# Mutating a minibinder against a Mor transcription activator domain

Target, a Mor transcription activator domain-containing protein from Ruminococcus: MTEQDKKYIEALEENAKILFADSDFYDVIETIGAEYAYKLAKCFSGGYIYIPKLETIQRAQRDKDIFYEVQQGRSYKNIAKKYGLSTRSVQGIVKKTLENLADRRKTEV

Starting binder, a 75-residue minibinder: NFLSSYSSEGLRAFRRLAKRAIDLIIELMGDDGDEVPKSTIRSMISELEDFKRKTSDPFQIGIFEIMISMLKRKL

Backbone model:
Amino acid sequence: MTEQDKKYIEALEENAKILFADSDFYDVIETIGAEYAYKLAKCFSGGYIYIPKLETIQRAQRDKDIFYEVQQGRSYKNIAKKYGLSTRSVQGIVKKTLENLADRRKTEV
Amino acid sequence: NFLSSYSSEGLRAFRRLAKRAIDLIIELMGDDGDEVPKSTIRSMISELEDFKRKTSDPFQIGIFEIMISMLKRKL
């Protein structure tokens, strides 16, 4: 982080309400703090971003957890019950996970 | 075989075997999974083990180790 960035972040902290009182960006500053709000503004300057539904993010973690339980040999029917899914959905998650792992060009975290 | 890990022929062989292994794993998870002969499962494990011995790519080895573990649980 540069010294110039630090100055801009301090200015944002001090002037957020004056600059953004009627903007959703003020709520962003209050939620994540001036440093990360500044990084967002630097990255997306003047643009729009879509904030996905939290469920979409939670589904990614769920799929990793499901795959781990399958690897441990847990019953597929019990996994389906635990996560409120059909057995076919669990199969689809396992298939997609294995396909992604076999495809070296897709980097998954 | 050194060239199999880094050649397009080696990558195609890996992908074909990986696809067949994935298809079997998913079949074993299905309603008719208990109908799959154990000899079919053992044969796939043998093919994956053979490929593991021939490749030097740690990524290919790691993926096949996961698939072998999953297949062995169905024996």

The site was largely helical. Target Phe67, Tyr76, Val94 and Leu98 offered nonpolar surface, bordered by Gln71, Gln91 and the loop residue Gly73, while Leu101, Ala102, Arg104 and Arg105 lay toward one end. The binder faced it with helices 1 and 3.

All structures and binding changes here were computed, and none was measured.

## 1. F14Y + I26M

In binder helix 1, Phe14 rested on target Ala102, and Ile26 on Val94 and Lys95. Predicted binding was stronger, and this variant became the current lead.

Tyr14 hydrogen-bonded to the Ala102 backbone, Met26 lay against Gln91 and Lys95, and binder Ile63 also reached Ala102. Tyrosine's added hydroxyl may have anchored the ring, though the flexible methionine could also have contributed.

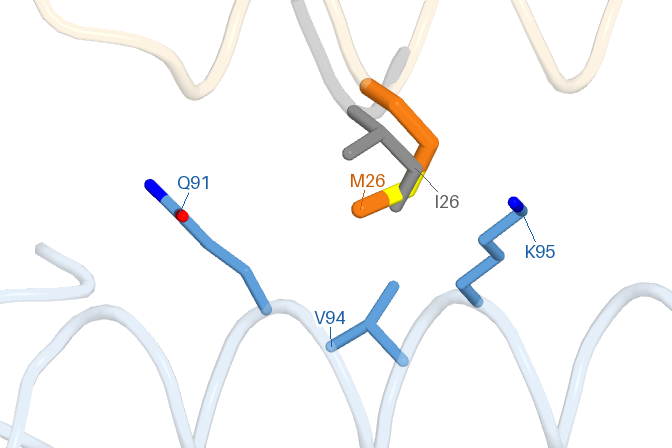
I26M beside target Gln91, Val94 and Lys95, with the old side chain gray, the new one orange and target residues blue. In every panel, a dashed line is a polar contact in that particular model; the discussion ignores those that don't recur across predictions.

## 2. Y14K + R15E + I63Y

Binder Tyr14 held its backbone hydrogen bond, Arg15 sat near the like-charged target Arg105, and Ile63 in helix 3 covered Leu101 and Ala102. Predicted affinity decreased sharply, so the current lead stayed.

Glu15 formed a salt bridge with Arg105, and Tyr63 added a hydrogen bond to the Leu98 backbone, but Lys14 only grazed Arg105. Losing Tyr14 or enlarging residue 63 may have outweighed the new polar contacts.

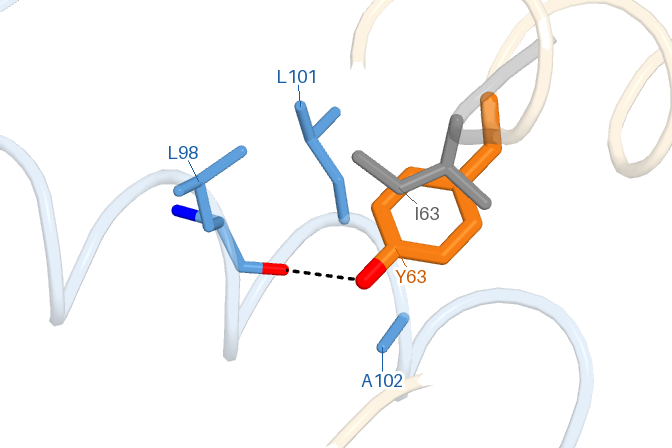
I63Y with target Leu98, Leu101 and Ala102.

## 3. I22V + I63M + S69K

Binder Ile22, in helix 1, touched target Leu98 and Glu99, Ile63 touched Leu101 and Ala102, and Ser69 had no lasting contact. Computed binding went far down, and the mutations were dropped.

Val22 kept only Leu98, Met63 kept only Leu101, and Lys69 brushed Gln71. Thinner packing probably cost more than a new salt bridge between binder Arg15 and target Asp103 returned.

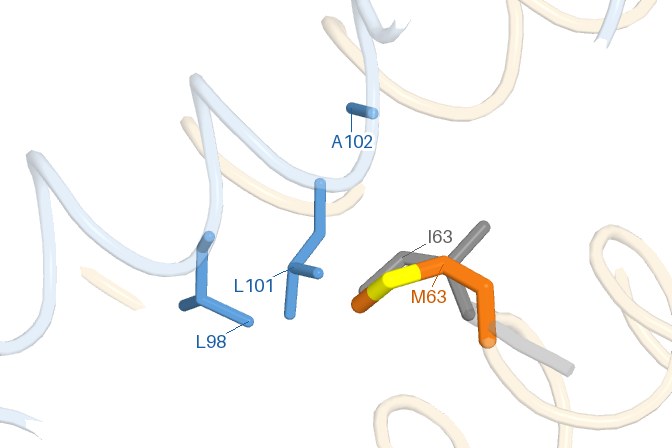
I63M with target Leu98, Leu101 and Ala102.

## 4. F59D + M67W

In helix 3, Phe59 leaned on target Arg104, while Met67 hardly reached Leu98. Predicted binding was essentially unchanged, and the current lead was retained.

Asp59 found no steady partner, Trp67 met Ala102, and the binder shifted. Ile63 lost its contacts, while binder Phe2, Leu3 and Asp31 engaged target Arg104, Asp103 and Lys77, respectively. Gains and losses apparently balanced.

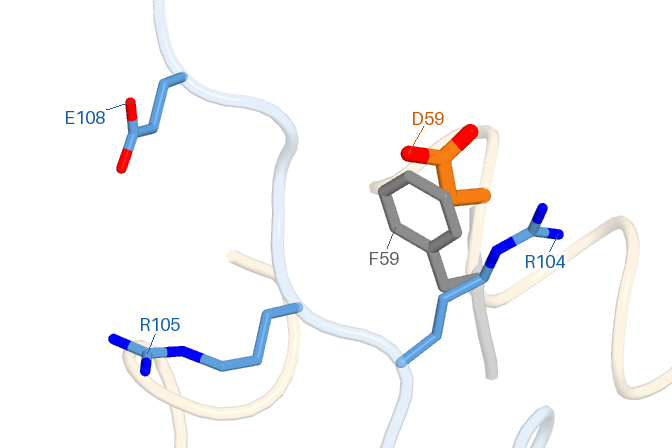
F59D with target Arg104, Arg105 and Glu108.

## 5. R15Q + I22V

Binder Arg15 faced target Arg105, and Ile22 spanned Leu98 and Glu99. Predicted affinity decreased, and neither mutation was kept.

Gln15 hydrogen-bonded to the Asp103 backbone, but Val22 again missed Glu99. The binder moved, Tyr14 switched its hydrogen bond to Leu101, and Ile63 left Ala102. Both Val22 variants had fared poorly, suggesting that isoleucine's extra carbon helped seat helix 1.

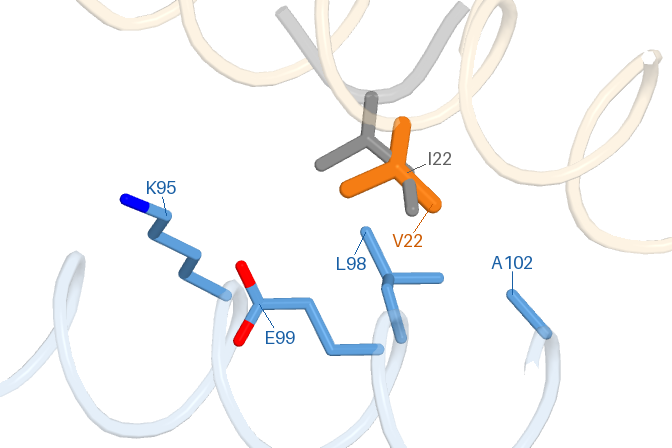
I22V with target Lys95, Leu98, Glu99 and Ala102.

## 6. F2I + R15E + R73L

Binder Phe2, in a loop, had no stable contact, and Arg15 lay near target Arg105. Arg73, in helix 3, hydrogen-bonded to the Gln71 backbone and touched Gln72 and Gly73. Computed binding went up, making this the current lead.

Neither Ile2 nor Glu15 held a contact, Leu73 rested on Gly73, and binder Phe59 gained Ala102. Relieving charge repulsion at position 15 may have helped, as may laying leucine over the exposed backbone of a glycine.

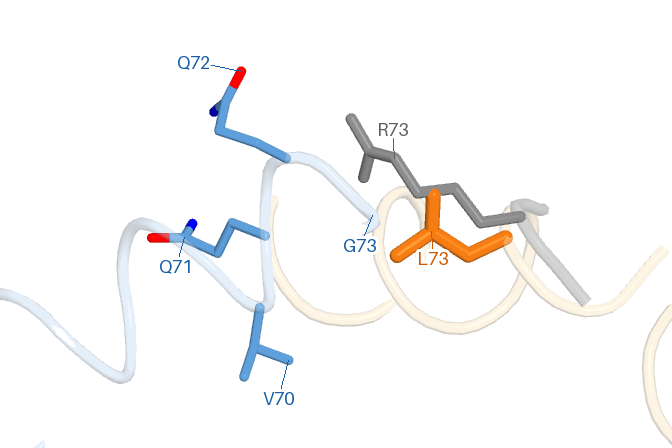
R73L with target Val70, Gln71, Gln72 and Gly73.

## 7. G30K + M70D

Binder Gly30, in a loop, skimmed target Gln91, and Met70 in helix 3 packed against Phe67 and Leu98. Predicted binding was much weaker, and the variant was discarded.

No reliable placement of the binder emerged. Burying aspartate's charge against two hydrophobic residues would be costly, although replacing the loop glycine might also have hurt.

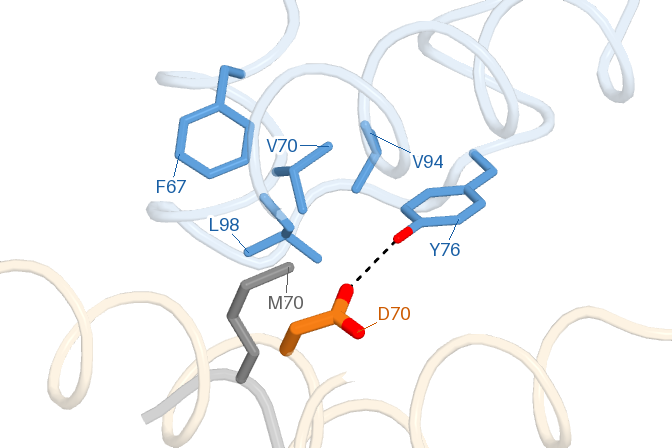
M70D with target Phe67, Val70, Tyr76, Val94 and Leu98.

## 8. Y14W + F59Q + L73I

Binder Tyr14 bonded to the target Ala102 backbone, Phe59 covered Ala102 and Arg104, and Leu73 touched Gly73. There was a large decrease in predicted affinity, so the current lead stood.

Trp14 packed against Ala102 without the hydrogen bond, Gln59 made no steady contact, and Ile73 touched Gln71 and Gly73. The missing hydroxyl was one plausible cause among these changes.

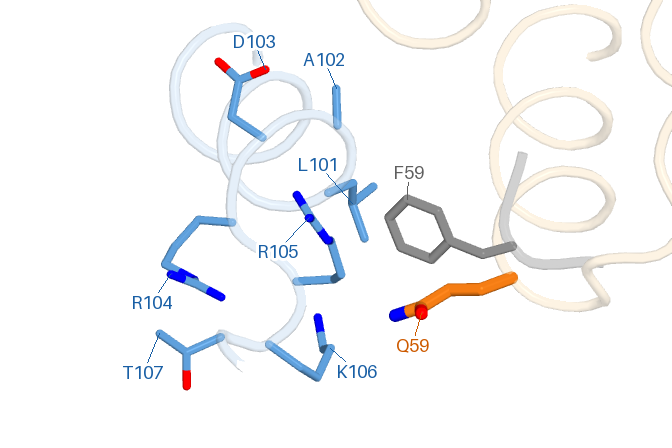
F59Q with target residues Leu101 through Thr107.

## 9. Y14W + L73R

This pair replaced binder Tyr14, bonded to target Ala102, and Leu73, seated on Gly73. Computed binding went steeply down, and both mutations were set aside.

Arg73 recovered its original contacts, while Trp14 again lacked the hydrogen bond. Two large losses sharing Y14W suggested that a bigger ring could not substitute for tyrosine, though position 73 changed both times too.

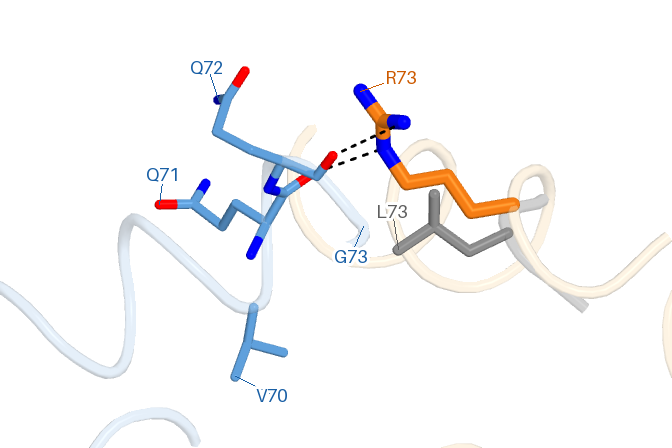
L73R with target Val70, Gln71, Gln72 and Gly73.

## 10. A18M + I22T

In helix 1, Ala18 scarcely met target Ala102, and Ile22 lay on Leu98 and Glu99. Predicted binding was weaker, leaving the current lead in place.

Met18 reached Ala102, but binder Phe59 and Ile63 lost it. Thr22 touched only Leu98, which binder Met70 no longer reached. Methionine may have crowded out its neighbors, while threonine, like valine, seemed too short.

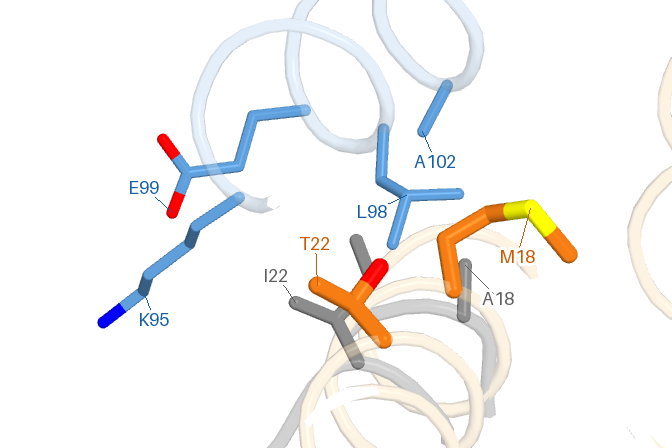
I22T + A18M with target Lys95, Leu98, Glu99 and Ala102.

## 11. M29S + F59Q

Binder Met29, in helix 1, packed against target Tyr76, Gln91 and Val94, with a backbone hydrogen bond to Gln91. Phe59 touched Ala102 and Arg104. Predicted affinity increased, and both mutations entered the current lead.

Ser29 gave up Val94 but kept Tyr76 and the backbone bond, adding a second hydrogen bond to Gln91. Gln59 only brushed Arg104. A small hydroxyl probably suited this polar edge, and the result made F59Q a less likely culprit in variant 8.

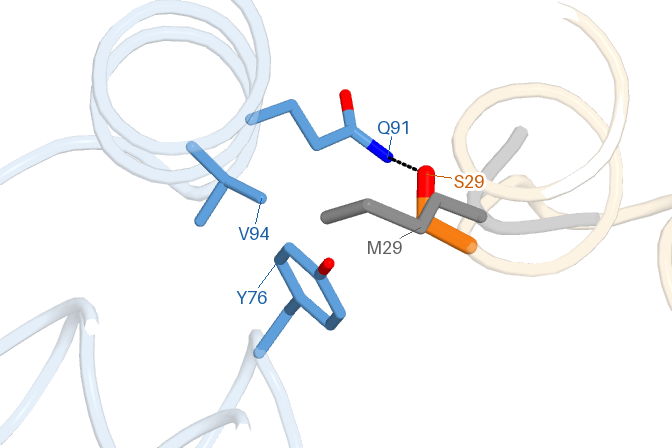
M29S with target Tyr76, Gln91 and Val94.

## 12. S29F + D57E + M70Y

Binder Ser29 engaged target Tyr76 and Gln91, loop residue Asp57 had no steady partner, and Met70 touched Phe67, Gln71 and Leu98. Computed binding went down heavily, so none of these was adopted.

The binder's position became uncertain. Phenylalanine cannot make serine's side-chain hydrogen bond, and either rigid ring may have been too bulky.

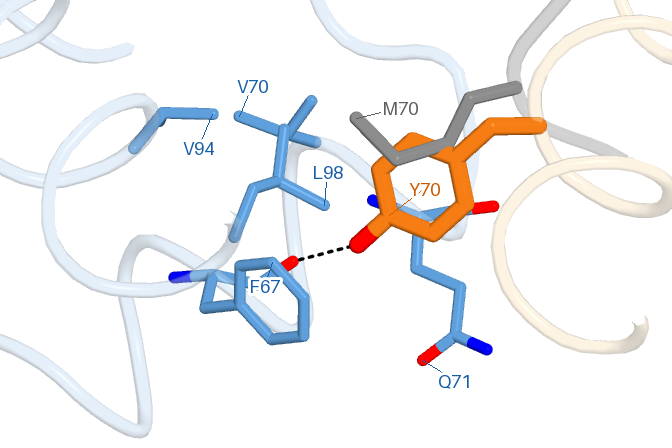
M70Y with target Phe67, Val70, Gln71, Val94 and Leu98.

## 13. S29M + D32G + L73R

Binder Ser29 bonded twice to target Gln91, loop residue Asp32 had no lasting contact, and Leu73 sat on Gly73. Predicted binding was weaker, and the current lead remained.

Met29 regained Val94 but kept only the backbone bond to Gln91, and binder Met70 lost Leu98. Arg73 bonded to the Gln71 and Gln72 backbones, while Gly32 stayed out of contact. The result was consistent with a preference for Ser29, Leu73 or both, though glycine might also have loosened the loop.

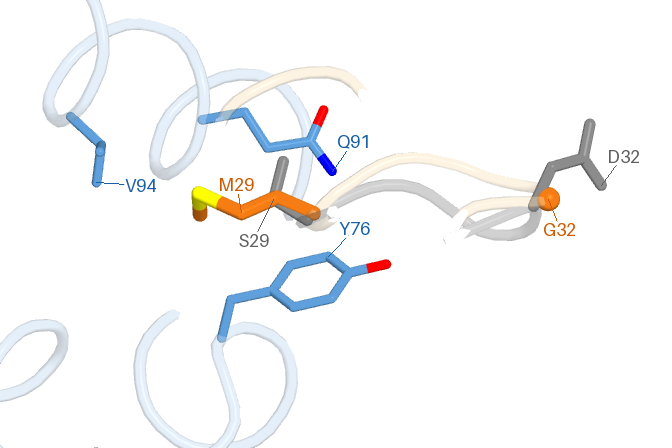
S29M + D32G with target Tyr76, Gln91 and Val94.

## 14. Y14R + I25E + G30P

Binder Tyr14 packed against and bonded to target Ala102, Ile25 in helix 1 touched Leu98, and Gly30 grazed Gln91. Predicted affinity decreased greatly, and the variant was not kept.

No dependable binding arrangement appeared. Arginine near target Arg105 and Lys106, glutamate against leucine, and a proline-stiffened loop were all possible causes.

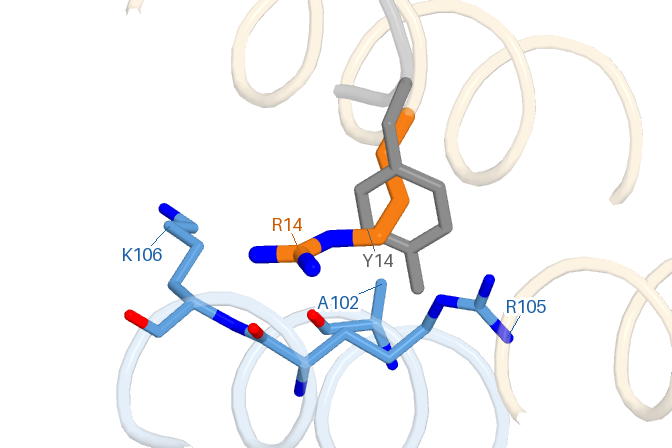
Y14R with target Ala102, Arg105 and Lys106.

## 15. M67D + L73E

In helix 3, Met67 lightly touched target Leu98, and Leu73 covered Gly73. Computed binding went far down, so the current lead was unchanged.

The binder could not be placed with confidence. Met67's slight contact hardly explained this, but a carboxylate near Leu98 or the loop backbone may have shed water without finding a partner.

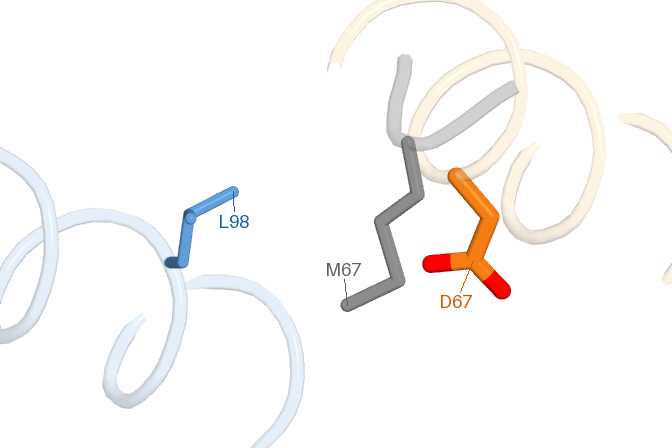
M67D relative to target Leu98.

## 16. Y14F + A18P

Binder Tyr14 held target Ala102 by packing and a hydrogen bond, while Ala18 just reached it. Predicted binding was far weaker, and the pair was dropped.

The modelled complex was unreliable. Because the starting design had tolerated Phe14, the likelier cause was Pro18, which lacks the backbone NH needed within a helix.

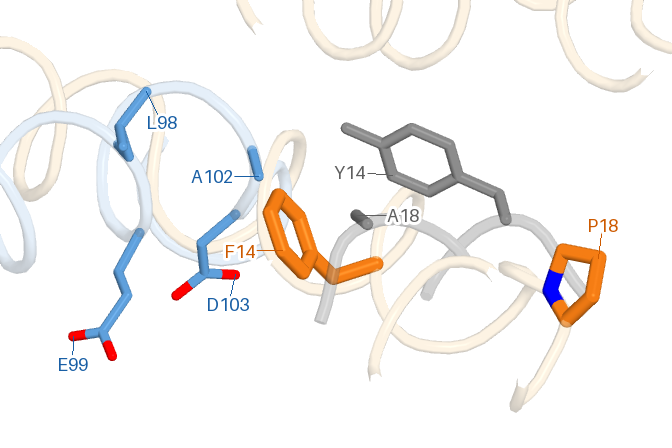
Y14F + A18P relative to target Leu98, Glu99, Ala102 and Asp103.

## 17. Y14E + M26K

Binder Tyr14 engaged target Ala102, and Met26 lay along Gln91 and Lys95. A large decrease in predicted affinity followed, and the current lead stayed.

No trustworthy placement was found. Glu14 removed the aromatic ring, and Lys26 may have been repelled by target Lys95.

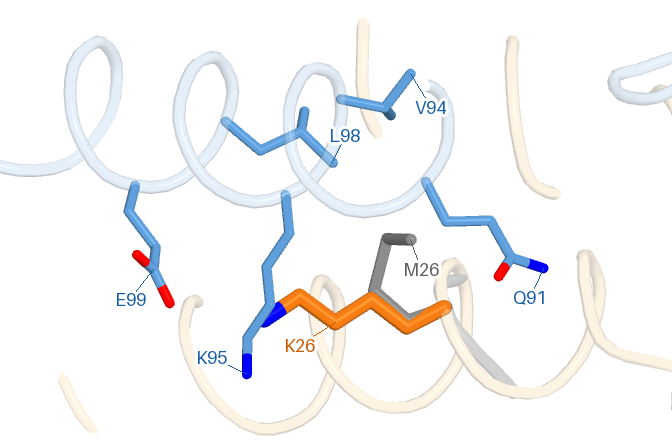
M26K relative to target Gln91, Val94, Lys95, Leu98 and Glu99.

## The final design and what the target wants

The best design was variant 11: NILSSYSSEGLRAYERLAKRAIDLIMELSGDDGDEVPKSTIRSMISELEDFKRKTSDPQQIGIFEIMISMLKLKL

It carried F2I + F14Y + R15E + I26M + M29S + F59Q + R73L. Its interface was modelled with confidence, and its predicted binding was much stronger than the starting binder's.

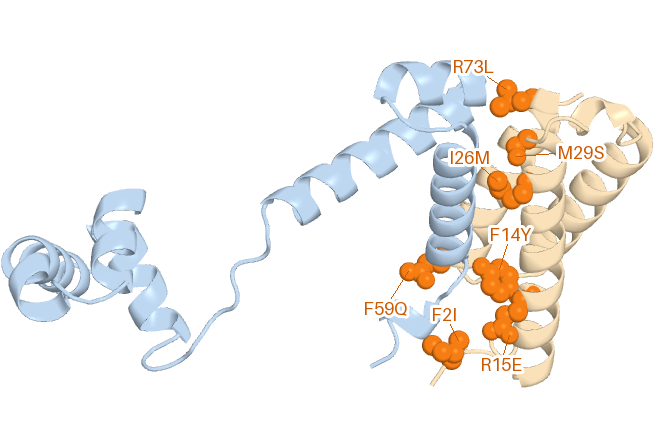
The final complex, with the target pale blue, the binder pale orange and side chains that differ from the start as orange spheres.

Mutations always came in groups, so individual preferences remained inferences. The predictions favored a hydrophobic center: binder Ile22, Ile25 and Met70 around target Leu98, Ile66 and Met70 on Phe67, and Ile63 on Leu101 and Ala102. At the edges, they favored Tyr14 bonding to the Ala102 backbone, a small polar Ser29 at Gln91, uncharged Met26 beside Lys95, and Leu73 over Gly73. Binder position 59 did not need a ring, and position 15 may have benefited from losing its positive charge.

The predictions disfavored shortening residue 22, replacing Tyr14, putting charges against the hydrophobic center, adding bulky rings at 29, 63 or 70, and placing proline within helix 1. New polar contacts did not rescue variants that gave up central packing or the Tyr14 hydrogen bond.